Biochemist: The target is a cupin domain-containing protein from Actinomycetes.

Target sequence: MYSDKAYEKVVNFYELEQEEARPGVKRSAYATDEAMLVMNVLERGMQLRPHVHEDFDQLAVVTQGEADYYIEDTPHRMTAGSVLLVPAGKYHHIEPISDEVHNLDLFFPPREDYAHLLDYMKGL

Starting nanobody, numbered sequentially along the chain: QVQLVESGGGLVQAGGSLRLSCAASGSDISRMYVGWYRQAPGKQRELVAAIITKKRIDYADSVKGRFTLSRDNAKNTVYLQMNSLKPEDTAVYYCNVDDGKDYWGQGTQVTVSS

Co-folded model of the target and the binder:
């Protein structure tokens, strides 16, 4: 699908048009047939929205800034370079501590509900 | 499959009170993090109150001290008690949960007259 057009083409998340998913949360994505990367640019004071995924684990990476990543009521401090494996079936959310946090999420397989973030890939 | 049904809206005079209910089916509300949102005509939907963790509820600044979110697990229902209502609280109120999919109720109209 989009992977045919993506071979040998560099994509920079910070050059993509970002969707404001909710106040203080901007989002862009990149995918192959097998995996999806979602870049979240988060402001301190952003609108929090806990969520759960019953059927897959999630890898959460912080690439810039400092945040508490909550799995239910338990905070896990993350800084640039931190990786956290978030178990399926538990509510989670991220709360920025620094003014801005960049959180890269990795999904296997790609999420269908984020497919609209991949429209730019049709033009690669 | 989760279904959410709001009720308890209506017409009320400023200074009055209403209690909204969000009844869940298809899942146990005690394990769900329910949020209340509202949308006034011509405006974007905005957060009113949401369960963030089992120990934390966040409220919009405009409703703090007037609105209270609570649960009744025996009835599988979440409530929004709205006191000291103002005309600017007029909106359609929705409950929501994100359980891998976004589930919204149909909405309940709240109208506050001066």
């Amino acid at each position: 699908m989009y992977s045919d057009k993506a071979y040998e083409k560099v994509v920079n998340f910070y050059e993509l048009e970002q969707e404001e998913a909710r106040p203080g949360v901007k989002r862009s994505a990149y995918a192959t047939d097998e995996a999806m990367l979602v870049m979240n640019v988060l402001e301190r004071g952003m609108q929090l929205r806990p969520h759960v995924h019953e059927d897959f684990d999630q890898l959460a990476v912080v690439t810039q800034g400092e945040a508490d990543y909550y799995i239910e009521d338990t905070p896990h401090r993350m800084t640039a370079g931190s990786v956290l494996l978030v178990p399926a079936g538990k509510y989670h959310h991220i709360e920025p501590i620094s003014d801005e946090v960049h959180n890269l999420d990795l999904f296997f397989p790609p999420r269908e509900d984020y497919a609209h973030l991949l429209d730019y890939m049709k033009g690669l | 499959q989760v279904q959410l049904v709001e009720s308890g809206g209506g017409l009320v005079q400023a200074g009055g009170s209403l209690r909204l209910s969000c009844a869940a089916s298809g899942s146990d509300i005690s394990r769900m993090y329910v949020g209340w949102y509202r949308q006034a005509p011509g405006k974007q939907r905005e957060l009113v109150a949401a369960i963030i963790t089992k120990k934390r509820i966040d409220y919009a600044d405009s409703v703090k001290g007037r609105f209270t979110l609570s649960r009744d697990n025996a009835k599988n229902t979440v409530y929004l008690q709205m006191n000291s209502l103002k005309p600017e609280d007029t909106a359609v109120y929705y409950c929501n949960v994100d359980d891998g999919k976004d589930y919204w109720g149909q909405g309940t109209q709240v109208t506050v007259s001066s």

Structural biologist: All the structures and binding effects we discuss are computed predictions, not measurements.

Biochemist: Does N96Y in the nanobody's CDR3 leave predicted binding intact?

Structural biologist: No, it impairs it severely. Asn96 hydrogen-bonds to the target's Arg49, whereas the tyrosine design has no reliable docked position. The ring may be too large to replace a compact amide here.

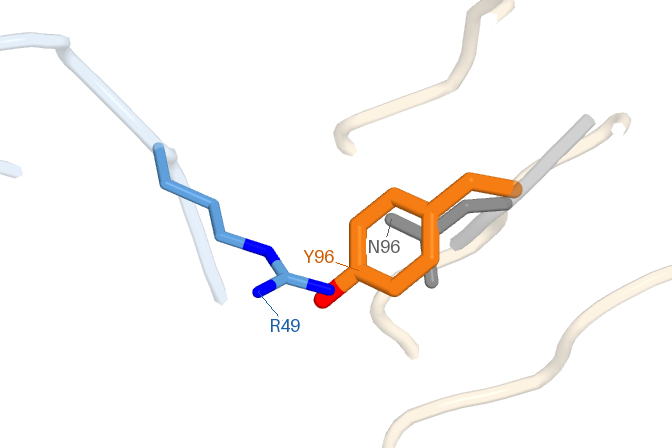
N96Y overlaid on the earlier pose near target Arg49, with the old side chain gray, the new one orange and target residues blue. Dashes in these pictures mark polar contacts in a single prediction; some don't hold up in repeat predictions, and the text doesn't count them.

Biochemist: Is the nanobody a worse binder with Y33E in CDR1 and D98F in CDR3?

Structural biologist: Yes, it is predicted to bind far worse. Tyr33 rests against the target's Pro50 and Tyr91, with a backbone hydrogen bond to the latter, and Asp98 lies against target His51. The altered design cannot be placed with confidence. Either losing one ring or adding the other could be responsible.

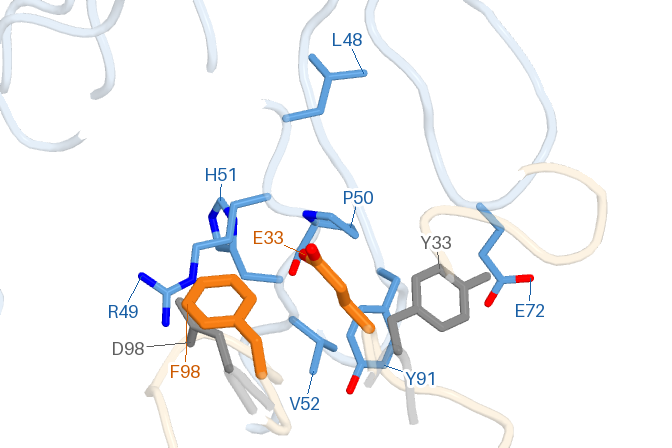
Y33E and D98F overlaid on the earlier pose, with target Pro50, His51 and Tyr91.

Biochemist: K54R in CDR2 would impair recognition of the target. True?

Structural biologist: Not true; predicted recognition stays steady. Arginine keeps lysine's backbone hydrogen bond to target Asp73, packs against that residue and adds a salt bridge to target Glu72. The extra contacts bring no clear benefit, so Lys54 stays.

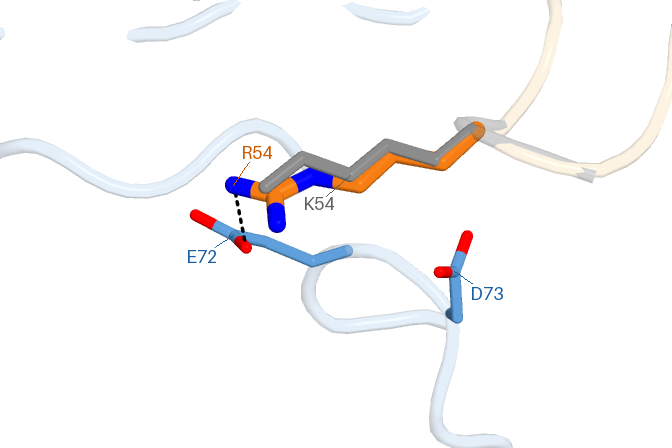
K54R beside target Glu72 and Asp73.

Biochemist: With T53V and R56Y, both in CDR2, does the nanobody attach better?

Structural biologist: No, much less well in the prediction. Thr53 sits against the target's Glu72 and Asp73, hydrogen-bonding to Asp73, while Arg56 forms a salt bridge with target Glu95. Valine lacks the hydroxyl and tyrosine the charge. No trustworthy complex emerges, and I cannot separate their effects.

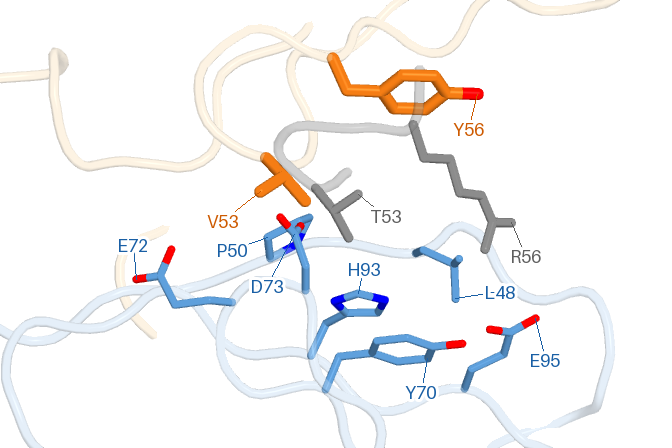
T53V and R56Y with target Glu72, Asp73 and Glu95.

Biochemist: Does binding survive M32R in CDR1 together with I52T in CDR2?

Structural biologist: No, predicted binding falls sharply. Met32 only grazes target Tyr91, but Ile52 nestles against the target's Leu48, Pro50 and His93. The new design has no dependable binding mode. A smaller, polar threonine probably suits that largely nonpolar patch poorly, though the new arginine could also matter.

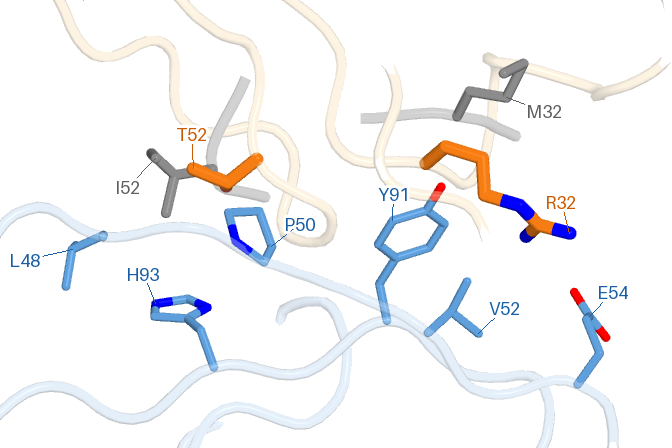
M32R and I52T overlaid on the earlier pose, with target Leu48, Pro50, Tyr91 and His93.

Biochemist: Do D98E and D102E in CDR3 make it a worse binder than the starting design?

Structural biologist: No, it is predicted to bind better, and this design becomes the current lead. Glu102 preserves aspartate's salt bridge to target Arg49. Glu98 still touches target His51, but also pairs with Arg49 and meets target Tyr91 through packing and a backbone hydrogen bond. Elsewhere, the nanobody's Thr53 stops packing against Asp73, and its Gly100 loses a backbone hydrogen bond to target Val52. Better charge pairing around Arg49 may outweigh those losses, but neither substitution can take the credit alone.

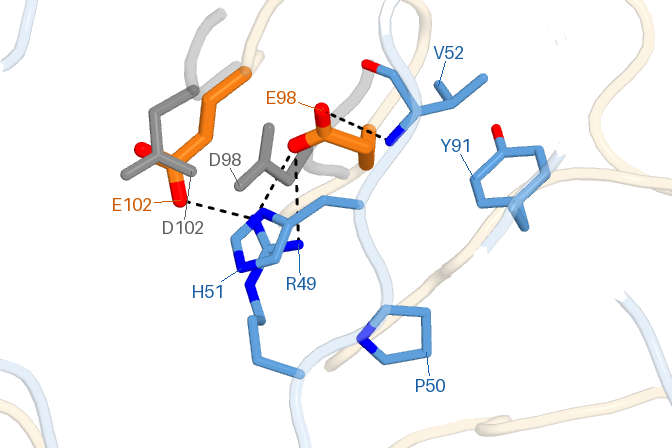
D98E and D102E with target Arg49, His51 and Tyr91.

Biochemist: Suppose I say T53K would impair recognition. Is that true?

Structural biologist: True, the prediction is a large loss. Thr53 hydrogen-bonds to target Asp73, and with lysine the nanobody finds no convincing placement. A positive charge looks attractive beside an acidic loop, so the long side chain may simply not fit.

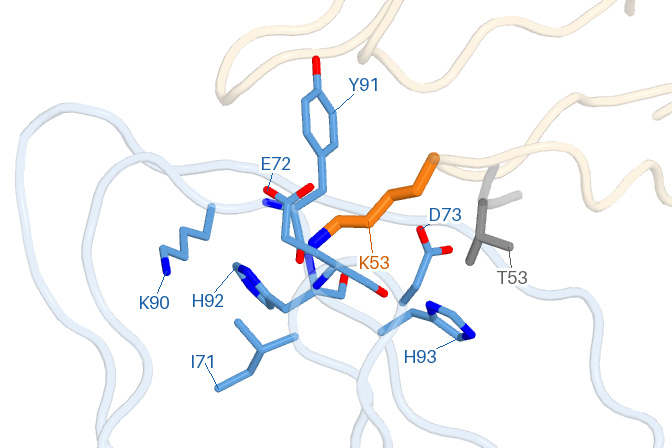
T53K overlaid on the earlier pose, near target Glu72, Asp73 and His93.

Biochemist: Does R56N help the nanobody attach better than the current lead?

Structural biologist: No, it is expected to attach far less well, and its position on the target becomes uncertain. Short, neutral asparagine cannot reproduce arginine's salt bridge to target Glu95, which suggests that this pairing matters.

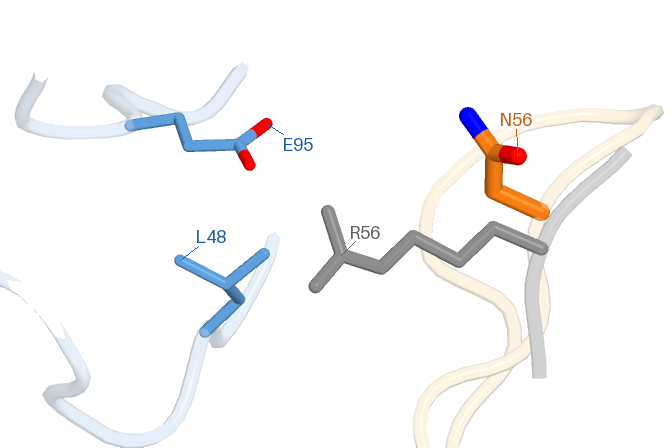
R56N with target Leu48 and Glu95.

Biochemist: Does I52V leave binding intact?

Structural biologist: No, it greatly impairs modelled binding. Valine is just one carbon smaller, yet the fit of Ile52 against the target's Leu48, Pro50 and His93 gives way to an unreliable pose. Being hydrophobic is apparently not enough; the patch seems to need isoleucine's reach.

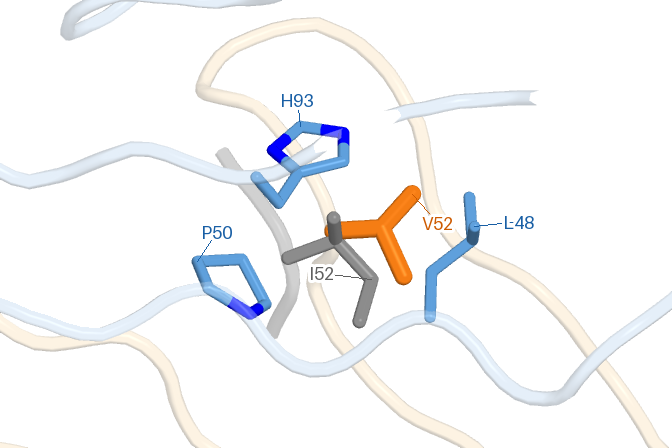
I52V with target Leu48, Pro50 and His93.

Biochemist: Is the nanobody worse than the current lead after G100I in CDR3?

Structural biologist: Yes, far worse by prediction. Gly100 only brushes target Val52, and the isoleucine design has no well-defined placement. That faint contact explains little. The loop may need glycine's backbone freedom, or lack room for a branched side chain.

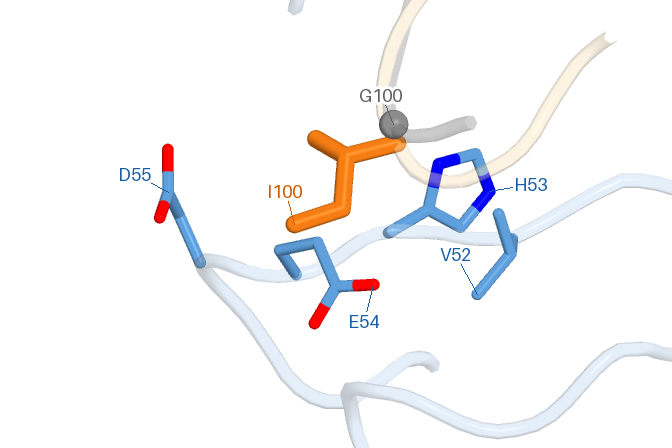
G100I overlaid on the earlier pose, beside target Val52, His53, Glu54 and Asp55.

Biochemist: T53N would impair recognition. True or not?

Structural biologist: Not true; predicted recognition improves, and this is now the current lead. Threonine's hydrogen bond to Asp73 disappears, and asparagine only skims the target's Tyr70, Glu72, Asp73 and His93. However, the nanobody's Met32 now packs against target Tyr91, and its Arg56 against target Leu48. Asparagine's own contacts do not explain the gain; perhaps a small polar residue here lets other side chains settle better.

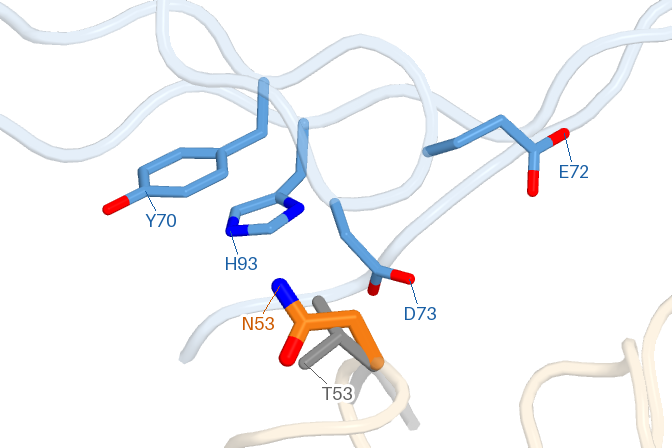
T53N among target Tyr70, Glu72, Asp73 and His93.

Biochemist: After R56K and E98M together, does it attach better?

Structural biologist: No, computed attachment is much poorer, with no credible pose. Arg56 contacts the target's Leu48 and Glu95, while Glu98 engages its Arg49, His51 and Tyr91. Lysine keeps the positive charge but changes its shape and reach, and methionine removes the acid that pairs with Arg49. Either could be costly.

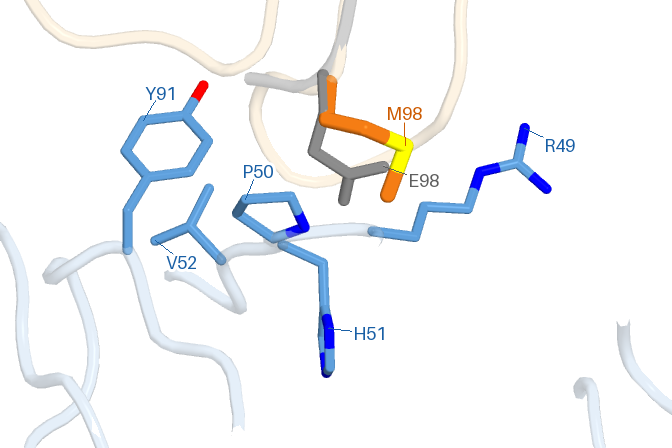
E98M with target Arg49, His51 and Tyr91.

Biochemist: Does E98D, which restores the original residue, leave binding intact?

Structural biologist: Yes, and it is predicted to improve it, so this becomes the current lead, with Asn53 and Glu102 retained. Aspartate keeps the salt bridge to target Arg49 and the backbone hydrogen bond to target Tyr91, and now packs against Arg49 instead of His51 and Tyr91. The nanobody's Arg31 and Tyr33 gain backbone hydrogen bonds to Tyr91, while its Met32 loses packing there and its Asn96 loses the hydrogen bond to Arg49. In this setting, the shorter acid may let CDR1 seat more snugly.

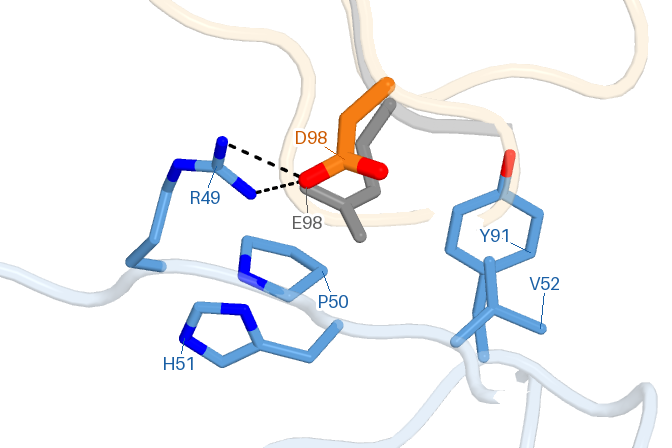
E98D with target Arg49, His51 and Tyr91.

Biochemist: Is it a worse binder with D98Y?

Structural biologist: Yes, it is expected to bind far worse. Asp98 engages the target's Arg49 and Tyr91, but the tyrosine design cannot be docked convincingly. A bulky neutral ring forfeits the salt bridge and may crowd the site. That fits the poor designs containing phenylalanine or methionine here, although those carry other substitutions too.

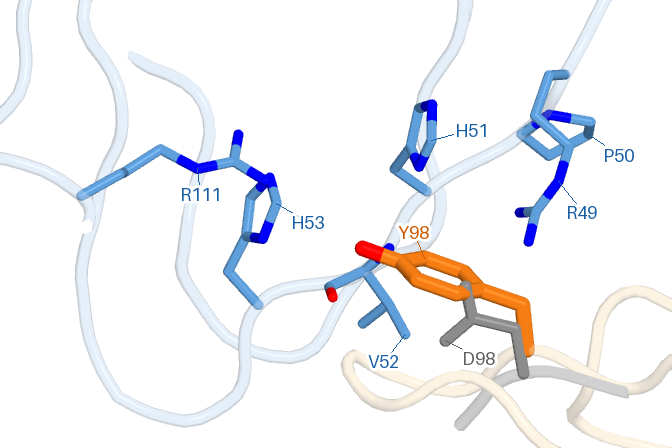
D98Y overlaid on the earlier pose, near target Arg49, Pro50 and His51.

Biochemist: R56Y on its own would impair recognition. True?

Structural biologist: True, predicted recognition suffers greatly. Tyrosine still leans on target Leu48, but the salt bridge to target Glu95 is gone, and the nanobody's Asp98 stops packing against Arg49. New hydrogen bonds from its Tyr37 to target Gln47 and its Asn96 to target Arg49 do not compensate. Covering Leu48 seems insufficient without the charge pair.

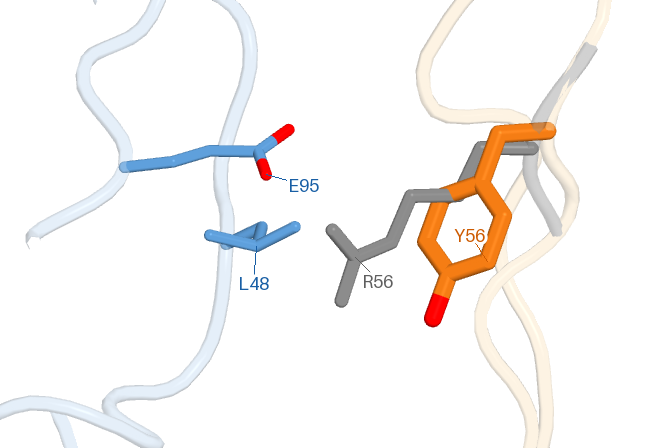
R56Y with target Leu48 and Glu95.

Biochemist: Does K55N in CDR2 make it attach better?

Structural biologist: No, about as before in the prediction. Neither lysine nor asparagine makes lasting contact with the target in this setting, which probably explains the indifference. The current lead keeps Lys55.

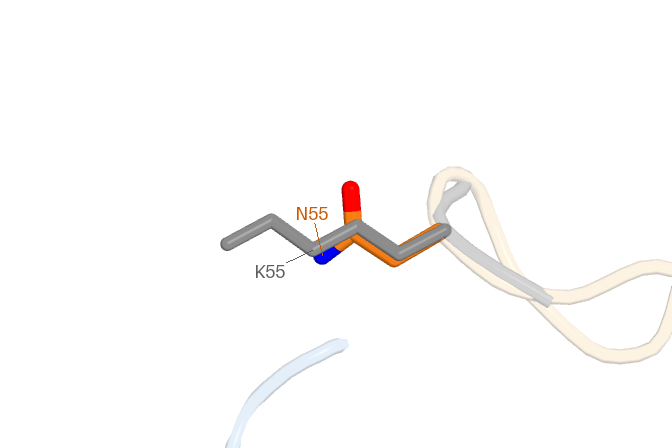
K55N, with no target residue close enough to be drawn.

Biochemist: Does R56T leave binding intact?

Structural biologist: No, it impairs predicted binding, though less severely than tyrosine does. Threonine loses the salt bridge to target Glu95 and hardly reaches target Leu48. The nanobody's Asp58 now packs against Leu48 and hydrogen-bonds to its backbone, which may soften the loss.

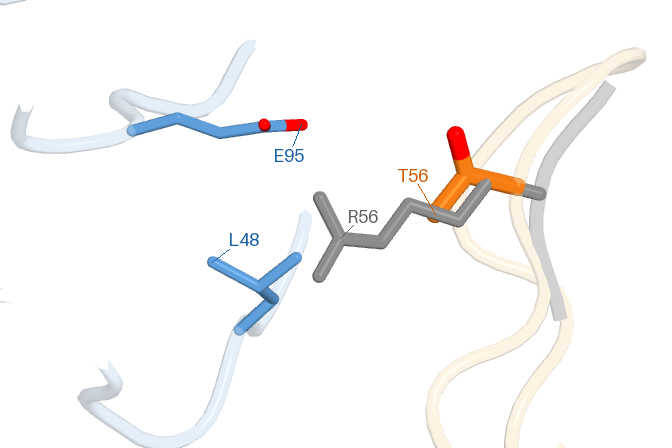
R56T with target Leu48 and Glu95.

Biochemist: Which design comes out best overall?

Structural biologist: The one carrying T53N and D102E, with position 98 back at aspartate. It is predicted to bind far better than the starting nanobody, although confidence in its modelled interface is only moderate.

Its sequence is: QVQLVESGGGLVQAGGSLRLSCAASGSDISRMYVGWYRQAPGKQRELVAAIINKKRIDYADSVKGRFTLSRDNAKNTVYLQMNSLKPEDTAVYYCNVDDGKEYWGQGTQVTVSS

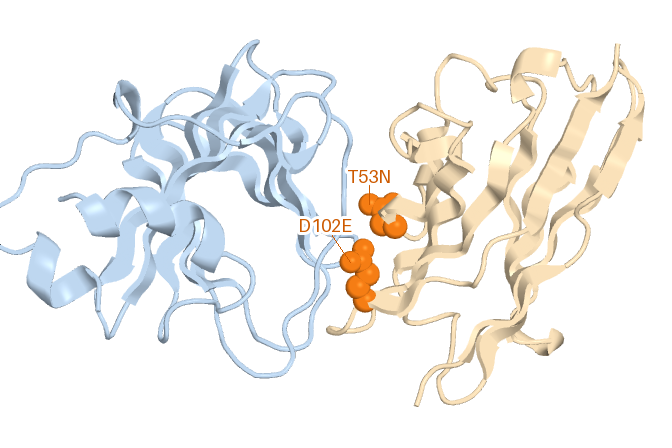
The whole final complex, with the target pale blue, the nanobody pale orange and side chains that differ from the start as orange spheres.

Biochemist: What does this target want from a binder?

Structural biologist: The predictions favor a close nonpolar fit flanked by charge pairs. The nanobody's Ile52 covers the target's Leu48, Pro50 and His93, its Tyr33 lies against Arg49 and Pro50, and its framework Leu47 meets Gln47. Arginine at binder position 56 reaches target Glu95 while packing against Leu48. Acids at binder positions 98 and 102 pair with target Arg49. Aspartate is preferred at 98 once Asn53 is present, while glutamate at 102 is never assessed alone.

Backbone hydrogen bonds link the nanobody's Arg31, Tyr33 and Asp98 to target Tyr91, and its Lys54 to target Asp73. Binder position 53 does best with asparagine, while 54 tolerates arginine and 55 tolerates asparagine.

The predictions argue against shrinking Ile52, giving Arg56 a neutral replacement, putting lysine at 53, or placing bulky side chains at 96, 98 or 100. An extra contact is no guarantee of better predicted binding; preserving the fit and the pairings with Arg49 and Glu95 appears to matter more.